# Mutating a minibinder against Streptococcus glutamyl-tRNA synthetase

The surface that the binder covered on Streptococcus glutamyl-tRNA synthetase spanned a helical patch rich in aromatic side chains, neighbouring strands bearing basic and aliphatic residues, and the N-terminal loop. The binder, 81 residues long, lay against it with two helices. All structures and outcomes here were computed, and no binding measurement supports them.

Target sequence (possibly a single domain of the enzyme): MGAIMEFATEKQIASFLSTCHIEGQKNFLMAFKKKTWLKSFIDFFIIGGSYYVQSSVKPKILAFTPKGIYLMDISDVTENRSNHVVEMPWNQVQDFTYKTVLNTVRLNWHYQNENYIFSVDVGQVSQHVGQYQFNKDHYDYLVQQDFFRSK

Starting binder: KKKKKKKKKKKKKKKKKKKIEKIVDIIDNIIDALAYLAVYLKNNNGGDGDGDDVEELYEALLALIRYLFFLQPSLIFLILN

Folding the sequences together gives this model.
């Protein structure tokens, strides 16, 4: 039986980041990595719609510091696998952009010949469903600190 | 005047492209929301005594996602033509 949706509390994530020496205040977001259209088509129509939805909603954590972007899976947090955290230094990150579509923030950048596209839910649904409620607060704080525009 | 007309036509085409891209982005977000809801529904309600109603709703969500997948290429085709 595979995990259909993994969960970690804000405190668990903050504690894990501290053990990884990833310092900051309200500097992490839960996100889903976007698939290319071709990958989505293969997953949905060739493998199956259930596979598509299960594999599309695997949560990732993005942490932002002056040093760079840190990417990890929720399973890395819950299983304390600090060596699985991917560091992307800002000087190697190209074309970082962010935009809001409805109640979702789309983050996009290029790193080591790969395009990274992430979807961050900051809407009222995430606040009422009770999972990853910190997203809006953390996103608003990062924007208030002008963090994304300075990059 | 030919240069000005060509520049104005290029600007109008660029504006239409941005509008359609915004619609495609909105559809992407709807697909993601439907996928999230489907997984949430399956994780929290799929094993209970109400399994038939939950399964019907789950399949309806997948059908909606399928429909939206085909809508996006149709919109992109409009940009190209």
């Amino acid at each position: 039986m595979g995990a259909i949706m993994e969960f970690a509390t804000e405190k668990q994530i903050a504690s894990f980041l501290s053990t990884c020496h990833i310092e900051g205040q309200k500097n992490f977001l839960m996100a889903f990595k976007k698939k290319t259209w071709l990958k989505s088509f293969i997953d949905f129509f060739i493998i199956g719609g259930s596979y598509y939805v299960q594999s599309s909603v695997k949560p990732k954590i993005l942490a932002f510091t002056p040093k760079g972007i840190y990417l990890m899976d929720i399973s890395d947090v819950t299983e304390n696998r600090s060596n699985h955290v991917v560091e992307m230094p800002w000087n190697q990150v190209q074309d970082f952009t962010y935009k809001t579509v409805l109640n979702t923030v789309r983050l996009n950048w290029h790193y080591q010949n790969e395009n990274y596209i992430f979807s961050v839910d900051v809407g009222q649904v995430s606040q009422h469903v009770g999972q990853y409620q910190f997203n809006k607060d953390h996103y608003d704080y990062l924007v208030q600190q002008d963090f994304f525009r300075s990059k | 005047k030919k240069k000005k007309k060509k520049k104005k036509k290029k600007k109008k085409k660029k504006k239409k492209k941005k509008k359609i891209e915004k619609i495609v982005d909105i559809i992407d977000n709807i697909i993601d929301a439907l996928a999230y809801l489907a997984v949430y529904l399956k994780n929290n309600n799929g094993g209970d005594g109400d399994g038939d109603d939950v399964e019907e709703l789950y399949e309806a969500l997948l059908a909606l996602i399928r429909y939206l997948f085909f809508l996006q290429p149709s919109l992109i085709f409009l940009i190209l033509n």

Each design was made by mutating the best design so far and was judged against it. All mutations were in the binder.

## D32S, L62E and R66S

D32S, L62E and R66S gave a large predicted loss. In the starting binder, D32 had formed a salt bridge with target K34, L62 had rested on target G49 and V53, and R66 had lain against target F44 and F45. The mutant could not be placed reliably. Losing a charge pair and putting a carboxylate on nonpolar surface were both plausible costs.

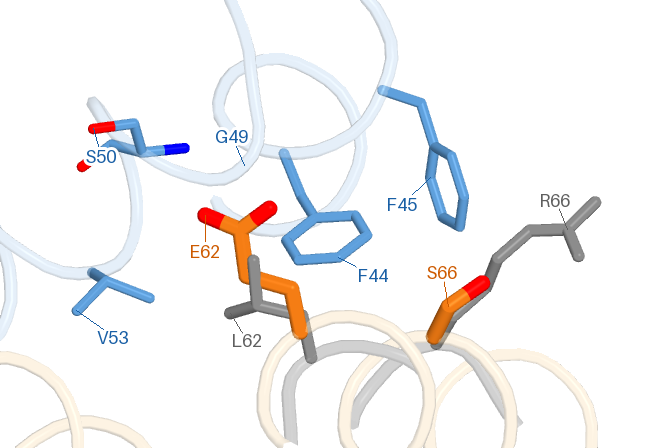
L62E and R66S near target F44, F45, G49 and V53, with old side chains gray, new ones orange and target residues blue. Here and below, any dashes link polar atoms that lie close in one sampled model; the text goes by what most predictions agree on, which may be fewer bonds.

## I31K, D32G and Y58E

Predicted affinity fell sharply with I31K, D32G and Y58E. Binder I31 had touched target Y52, while binder Y58 had hydrogen-bonded to target S50 and leaned on V53. No dependable complex emerged, but charges at these largely nonpolar contacts probably fitted poorly. Glycine also removed the acid facing target K34 and may have loosened the first helix.

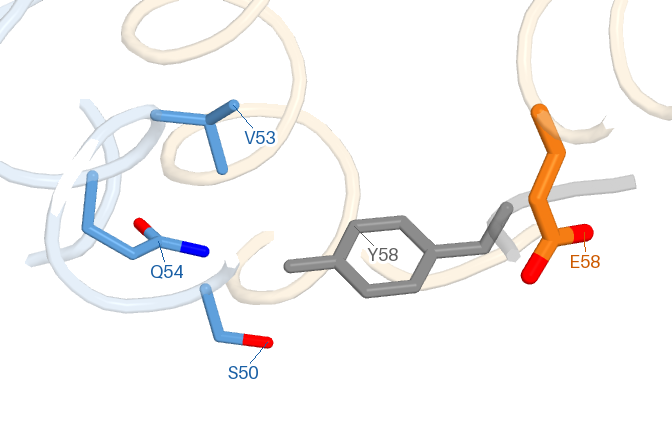
Y58E, overlaid on the earlier pose, beside target S50, V53 and Q54.

## D25E, Y58F and F69K

Together, D25E, Y58F and F69K were expected to hurt badly. Binder F69 had nestled among target S40, F44, F45 and Y52, an unpromising setting for lysine. The other mutations lengthened the acid paired with target K99 and R106 and removed the hydroxyl available to target S50. With the new pose uncertain, their shares could not be judged.

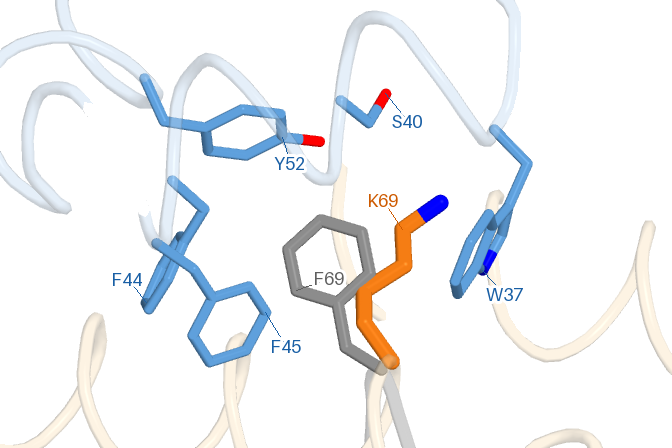
F69K, superimposed on the earlier pose, among target W37, F44, F45 and Y52.

## A35M, N43M and F69Y

A large predicted loss followed A35M, N43M and F69Y. Binder A35 had sat against target V53, and binder N43 against target I4. Methionine may have been too bulky for the alanine's space, and tyrosine's hydroxyl may have been awkward in the aromatic patch, though there was no trustworthy pose to check either idea.

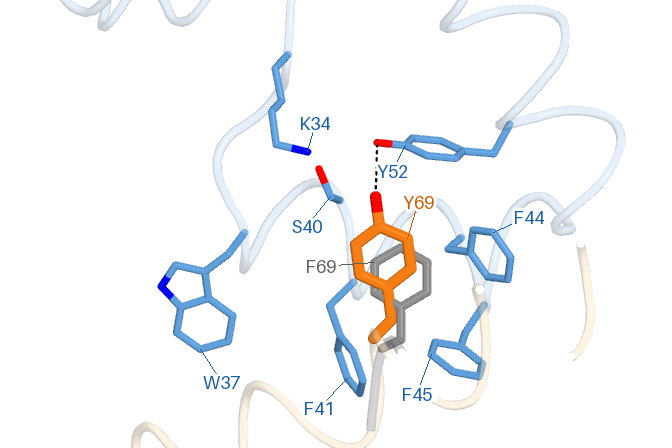
F69Y with target W37, S40, F44, F45 and Y52.

## V39L and R66Y

With V39L and R66Y, predicted affinity dropped steeply. Binder V39 had fitted against target V53, Q54 and V57, and binder R66 against target F44 and F45. Both replacements could in principle make nonpolar contacts, and the binder's placement was unresolved, so the cause remained unclear.

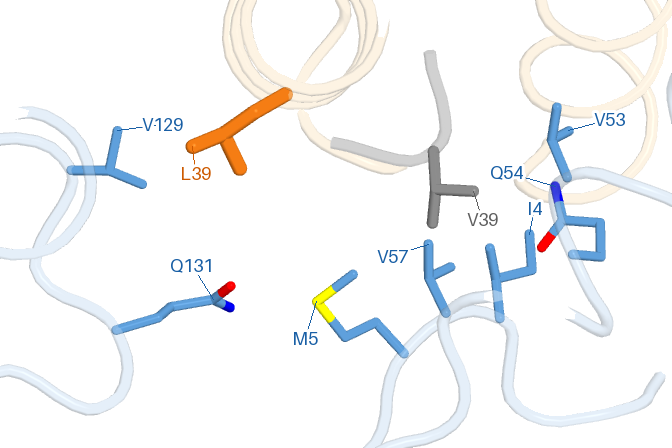
V39L, laid onto the earlier pose, near target M5, V53, Q54 and V57.

## I26V, I31L and Y36E

The design carrying I26V, I31L and Y36E showed a large predicted loss. Binder I26 had only grazed target V101 and L102, and binder I31 had met target Y52. The most drastic change put an acid where binder Y36 had covered target M5 and F32. That made Y36E a reasonable suspect, although no reliable structure supported the inference.

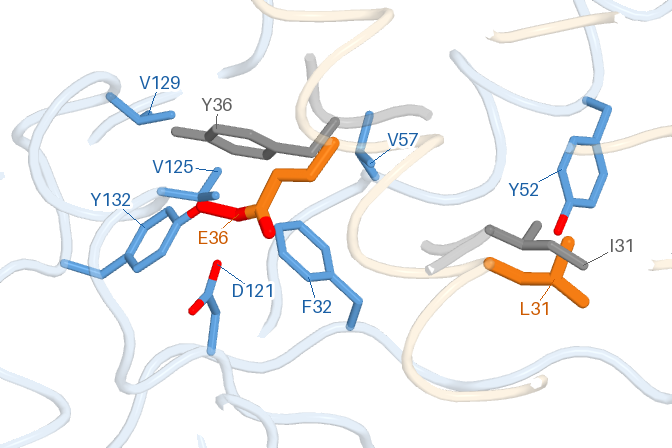
Y36E and I31L with target F32, Y52, V57 and V129.

## D32P and F69G

D32P and F69G were expected to hurt greatly. They removed the acid paired with target K34 and the ring seated in the target's aromatic patch. Proline and glycine also tend to destabilize helices, so the fold may have suffered too. The prediction settled on no clear binding mode.

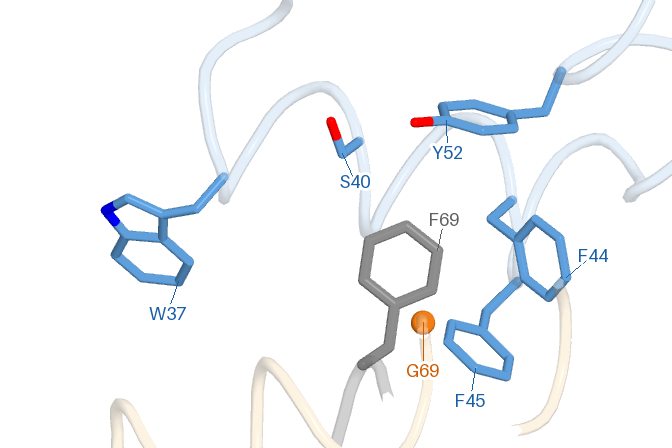
F69G facing target W37, S40, F44, F45 and Y52.

## K1N and N43E

K1N and N43E produced a predicted gain and were carried forward. Binder N43 had simply touched target I4, whereas E43 lay along target A3, I4 and M5 and hydrogen-bonded to the backbone of I4 and M5. A longer side chain ending in a carboxylate suits a loop's exposed backbone amides. Binder position 1 made no lasting contact before or after, so N43E was the likelier contributor, though it was not tested alone.

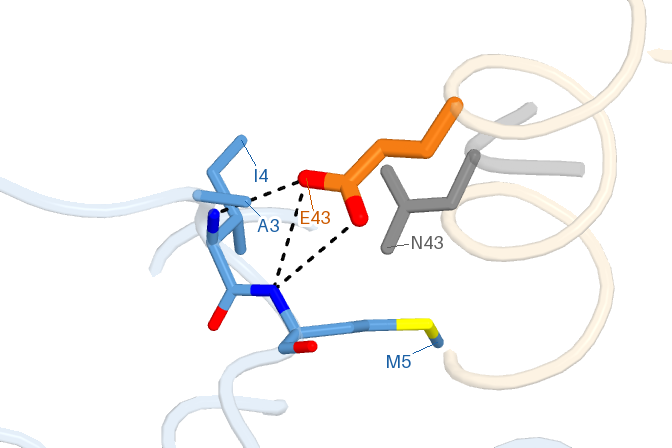
N43E beside target A3, I4 and M5.

## R66V and F70I

Predicted affinity fell heavily after R66V and F70I. Binder V66 still reached target F44 and F45, as arginine had, but I70 lost the phenylalanine's contact with target F45. That gap may have mattered, as may the arrival of two beta-branched residues, which are less comfortable in a helix.

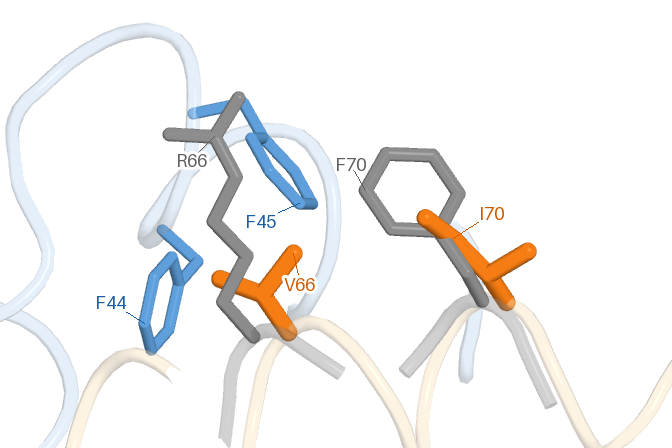
R66V and F70I opposite target F44 and F45.

## K2N, N29V and P73A

Predicted affinity rose with K2N, N29V and P73A, and all three were kept. Binder V29 gave up asparagine's hydrogen bonds to target R106 and the V101 backbone, retained contact with V101 and T104, and added L102. This suggested that a nonpolar fit could outweigh polar bonds there. Binder A73 touched target W37 as proline had, perhaps within a more regular helix, while position 2 had no steady partner.

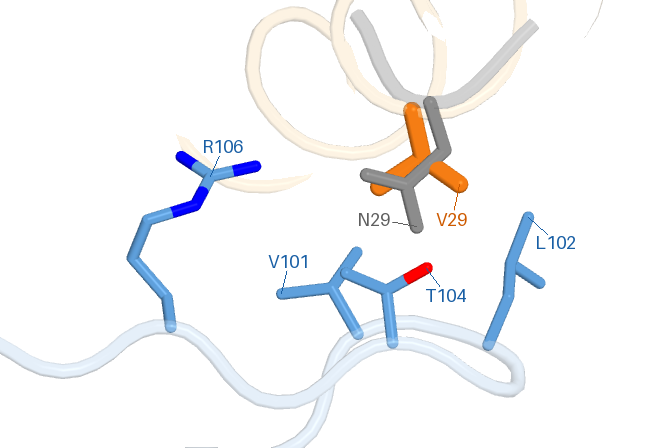
N29V against target V101, L102, T104 and R106.

## I26L and D32R

I26L and D32R led to a predicted loss. Binder L26 made firmer contact with target L102, and R32 reached target F32, S119 and the backbone of S56. However, the salt bridge to target K34 disappeared. Reversing the charge beside that lysine may have cost more than the added contacts returned.

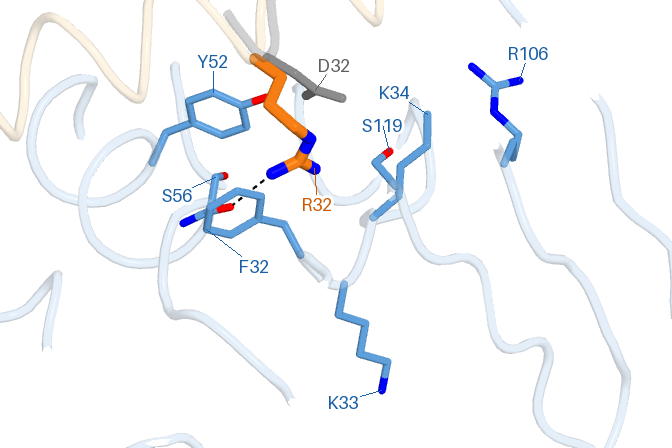
D32R among target F32, K34, S56 and S119.

## D28S, V29G and Y58I

The combination of D28S, V29G and Y58I was expected to hurt severely. Binder D28 had formed salt bridges with target K34 and R106, whereas serine scarcely reached R106. G29 lost hold of target V101, L102 and T104, and I58 lost the tyrosine's contacts with target S50 and V53. A new salt bridge from binder D32 to target R106 apparently could not compensate.

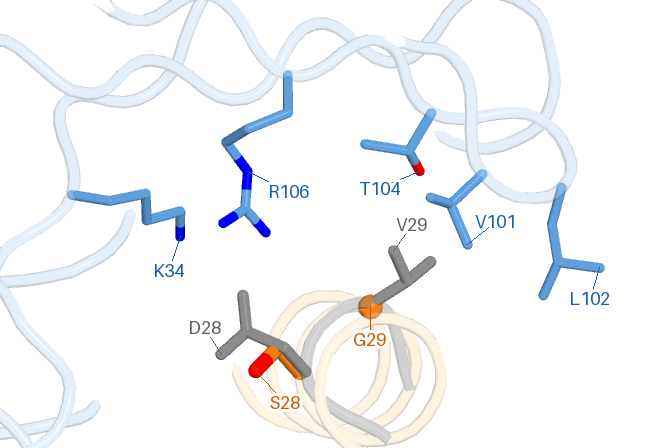
V29G and D28S near target K34, V101, L102, T104 and R106.

## V39Y and I65M

V39Y and I65M left predicted affinity about level and were not adopted. Binder Y39 kept contact with target V53, Q54 and V57 but let go of I4 and M5. Binder M65 stayed on target F44 and extended to Y52 and V53. Elsewhere, binder I31 slipped off target Y52, among other shifts, so gains and losses may have cancelled.

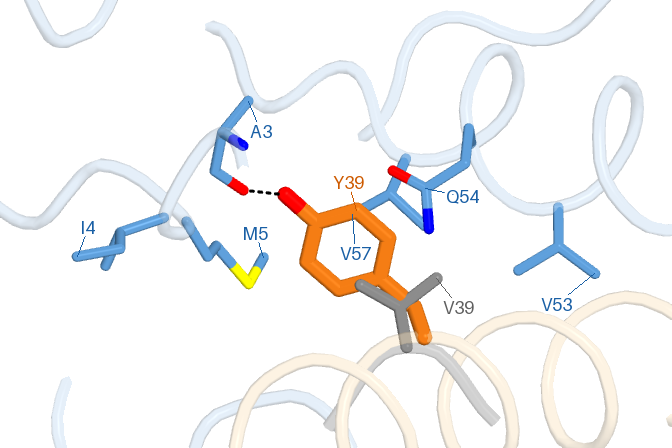
V39Y with target I4, M5, V53, Q54 and V57.

## V29F and A35Q

A large predicted loss came with V29F and A35Q. Both larger side chains found extra partners: F29 added target N103, and Q35 hydrogen-bonded to target Y52. Yet binder D28, I31 and Y36 lost their respective contacts with target K34, Y52 and M5, suggesting that the added bulk unseated the first helix.

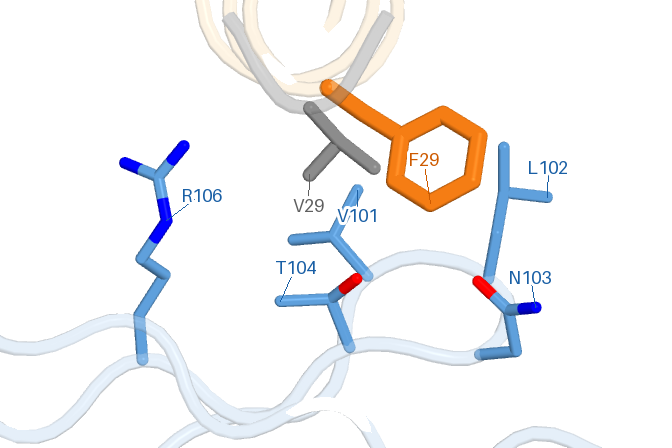
V29F beside target V101, L102, N103 and T104.

## I65F and A73M

I65F and A73M sent predicted affinity far down. Binder F65 kept target F44 and added V53, and M73 remained on target W37. Meanwhile, binder A35 parted from target V53, and binder Y40 from target M5. Crowding was possible, but these modest changes did not explain so large an effect.

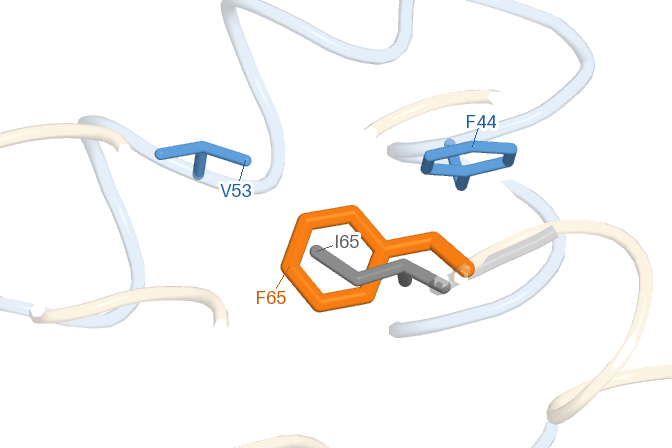
I65F next to target F44 and V53.

## F70L, L71I and Q72V

F70L, L71I and Q72V were expected to help, and this became the best design so far. Binder L70 preserved the contact with target F45, and position 71 still had no consistent partner. V72 lost glutamine's hydrogen bond to target W37 but stayed against the ring. Binder V24, D28 and I31 now also met that tryptophan, while A73 left it. Better enclosure of the indole plausibly explained the gain, though no single mutation could be credited.

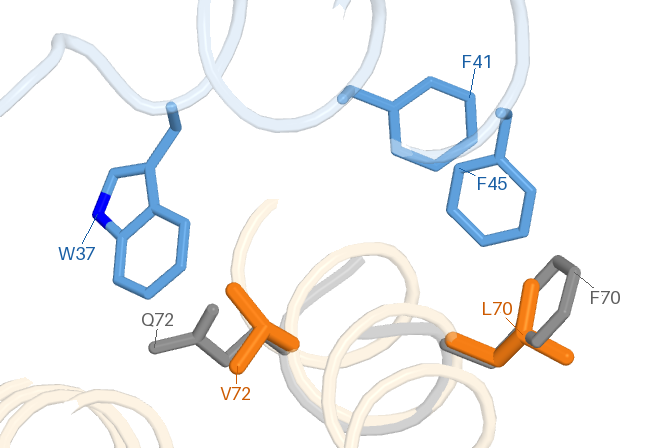
Q72V and F70L with target W37, F41 and F45.

## I26V, L62Q and R66G

Predicted affinity was essentially unchanged by I26V, L62Q and R66G, which were not retained. Binder position 26 remained marginal, and G66 hardly reached target F44 and F45. Q62 exchanged target V53 for S50, hydrogen-bonding to its backbone, while binder Y58 gained a hydrogen bond to target Q54. Either the arginine had contributed little or the new contacts offset its removal.

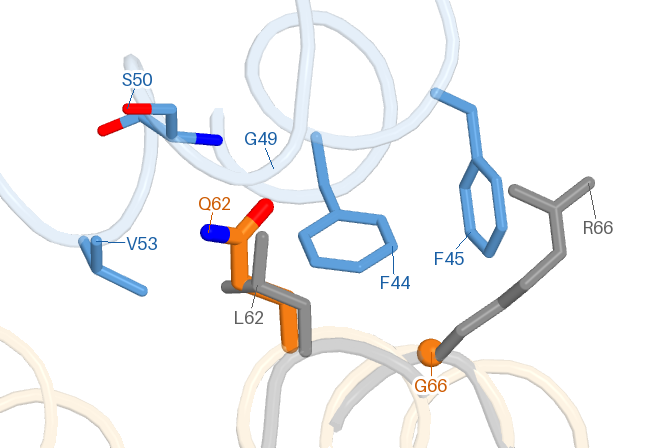
L62Q and R66G near target F44, F45, G49, S50 and V53.

## V24I, E43Q and V72K

V24I, E43Q and V72K brought a predicted loss. Binder E43 had by then touched only target A3, and Q43 made hydrogen bonds to the backbone of target I4 and M5. Binder K72 still lay on target W37, but positions 24, 28 and 31 all left it, and D28 lost its salt bridge to target K34. Uncovering the tryptophan may have outweighed the added bonds.

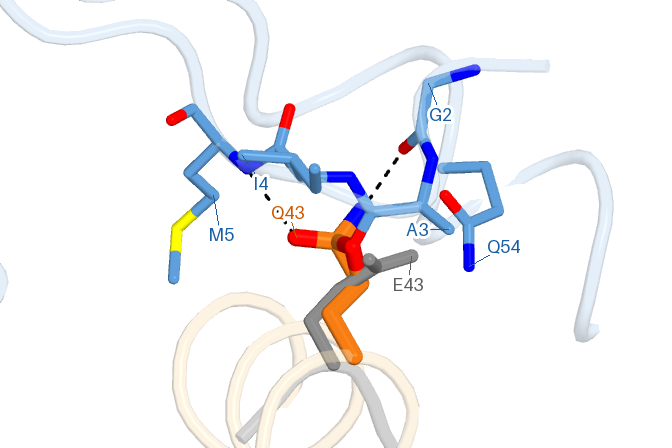
E43Q alongside target A3, I4 and M5.

## L62Q, R66I and F69Y

Predicted affinity fell sharply with L62Q, R66I and F69Y. Binder Y69 gained a hydrogen bond to target Y52 but lost W37 and F45. I66 also lost target F45, and Q62 left target V53 while bonding to the G49 backbone. Binder I31, A35 and V39 shed contacts too. Since L62Q had been tolerated alongside R66G, suspicion fell on the tyrosine hydroxyl or the branched isoleucine.

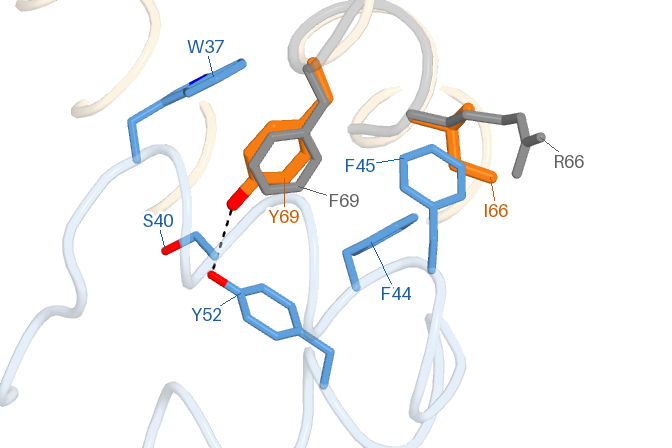
F69Y and R66I among target W37, S40, F44, F45 and Y52.

## The final design

The best design overall came from adding F70L, L71I and Q72V to the previously retained K1N, N43E, K2N, N29V and P73A. It showed a large predicted gain over the start, with a confidently modelled interface.

Final binder: NNKKKKKKKKKKKKKKKKKIEKIVDIIDVIIDALAYLAVYLKENNGGDGDGDDVEELYEALLALIRYLFLIVASLIFLILN

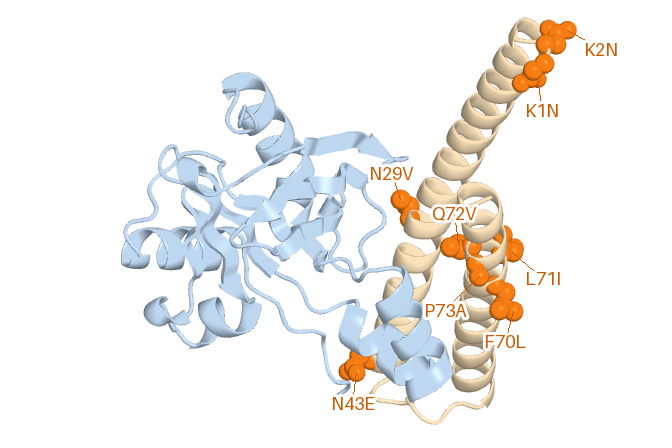
The final complex, with the target pale blue, the binder pale orange and side chains that differ from the start as orange spheres.

## What the predictions favored

At the target's aromatic patch, the predictions favored close nonpolar packing. Binder F69 sat among target W37, F44, F45 and Y52, flanked by binder I65 and L70, while binder V24, I31, V72 and I76 helped surround the tryptophan. Every design that replaced F69 had a large predicted loss, although each carried other mutations too.

Toward the target's strands, the preferred arrangement was acids around a compact hydrophobic residue. Binder D25, D28 and D32 complemented target K99, R106 and K34, and binder V29 fitted against target V101, L102 and T104. Further along, small A35 and aliphatic V39 and L62 of the binder covered target V53. Binder Y36 offered a ring to target M5 and F32, Y58 a hydrogen bond to target S50, and E43 a long polar side chain to the target's N-terminal loop. Binder positions 39, 62, 65 and 66 accepted alternatives only in some combinations.

Because mutations always came in groups, the warnings were inferences. The predictions argued against removing or reversing the binder's interface acids, putting charges in place of its interface aromatics, adding bulk at positions 29 and 35, and placing proline within a helix. They also discouraged gaining a hydrogen bond at the expense of packing around target W37.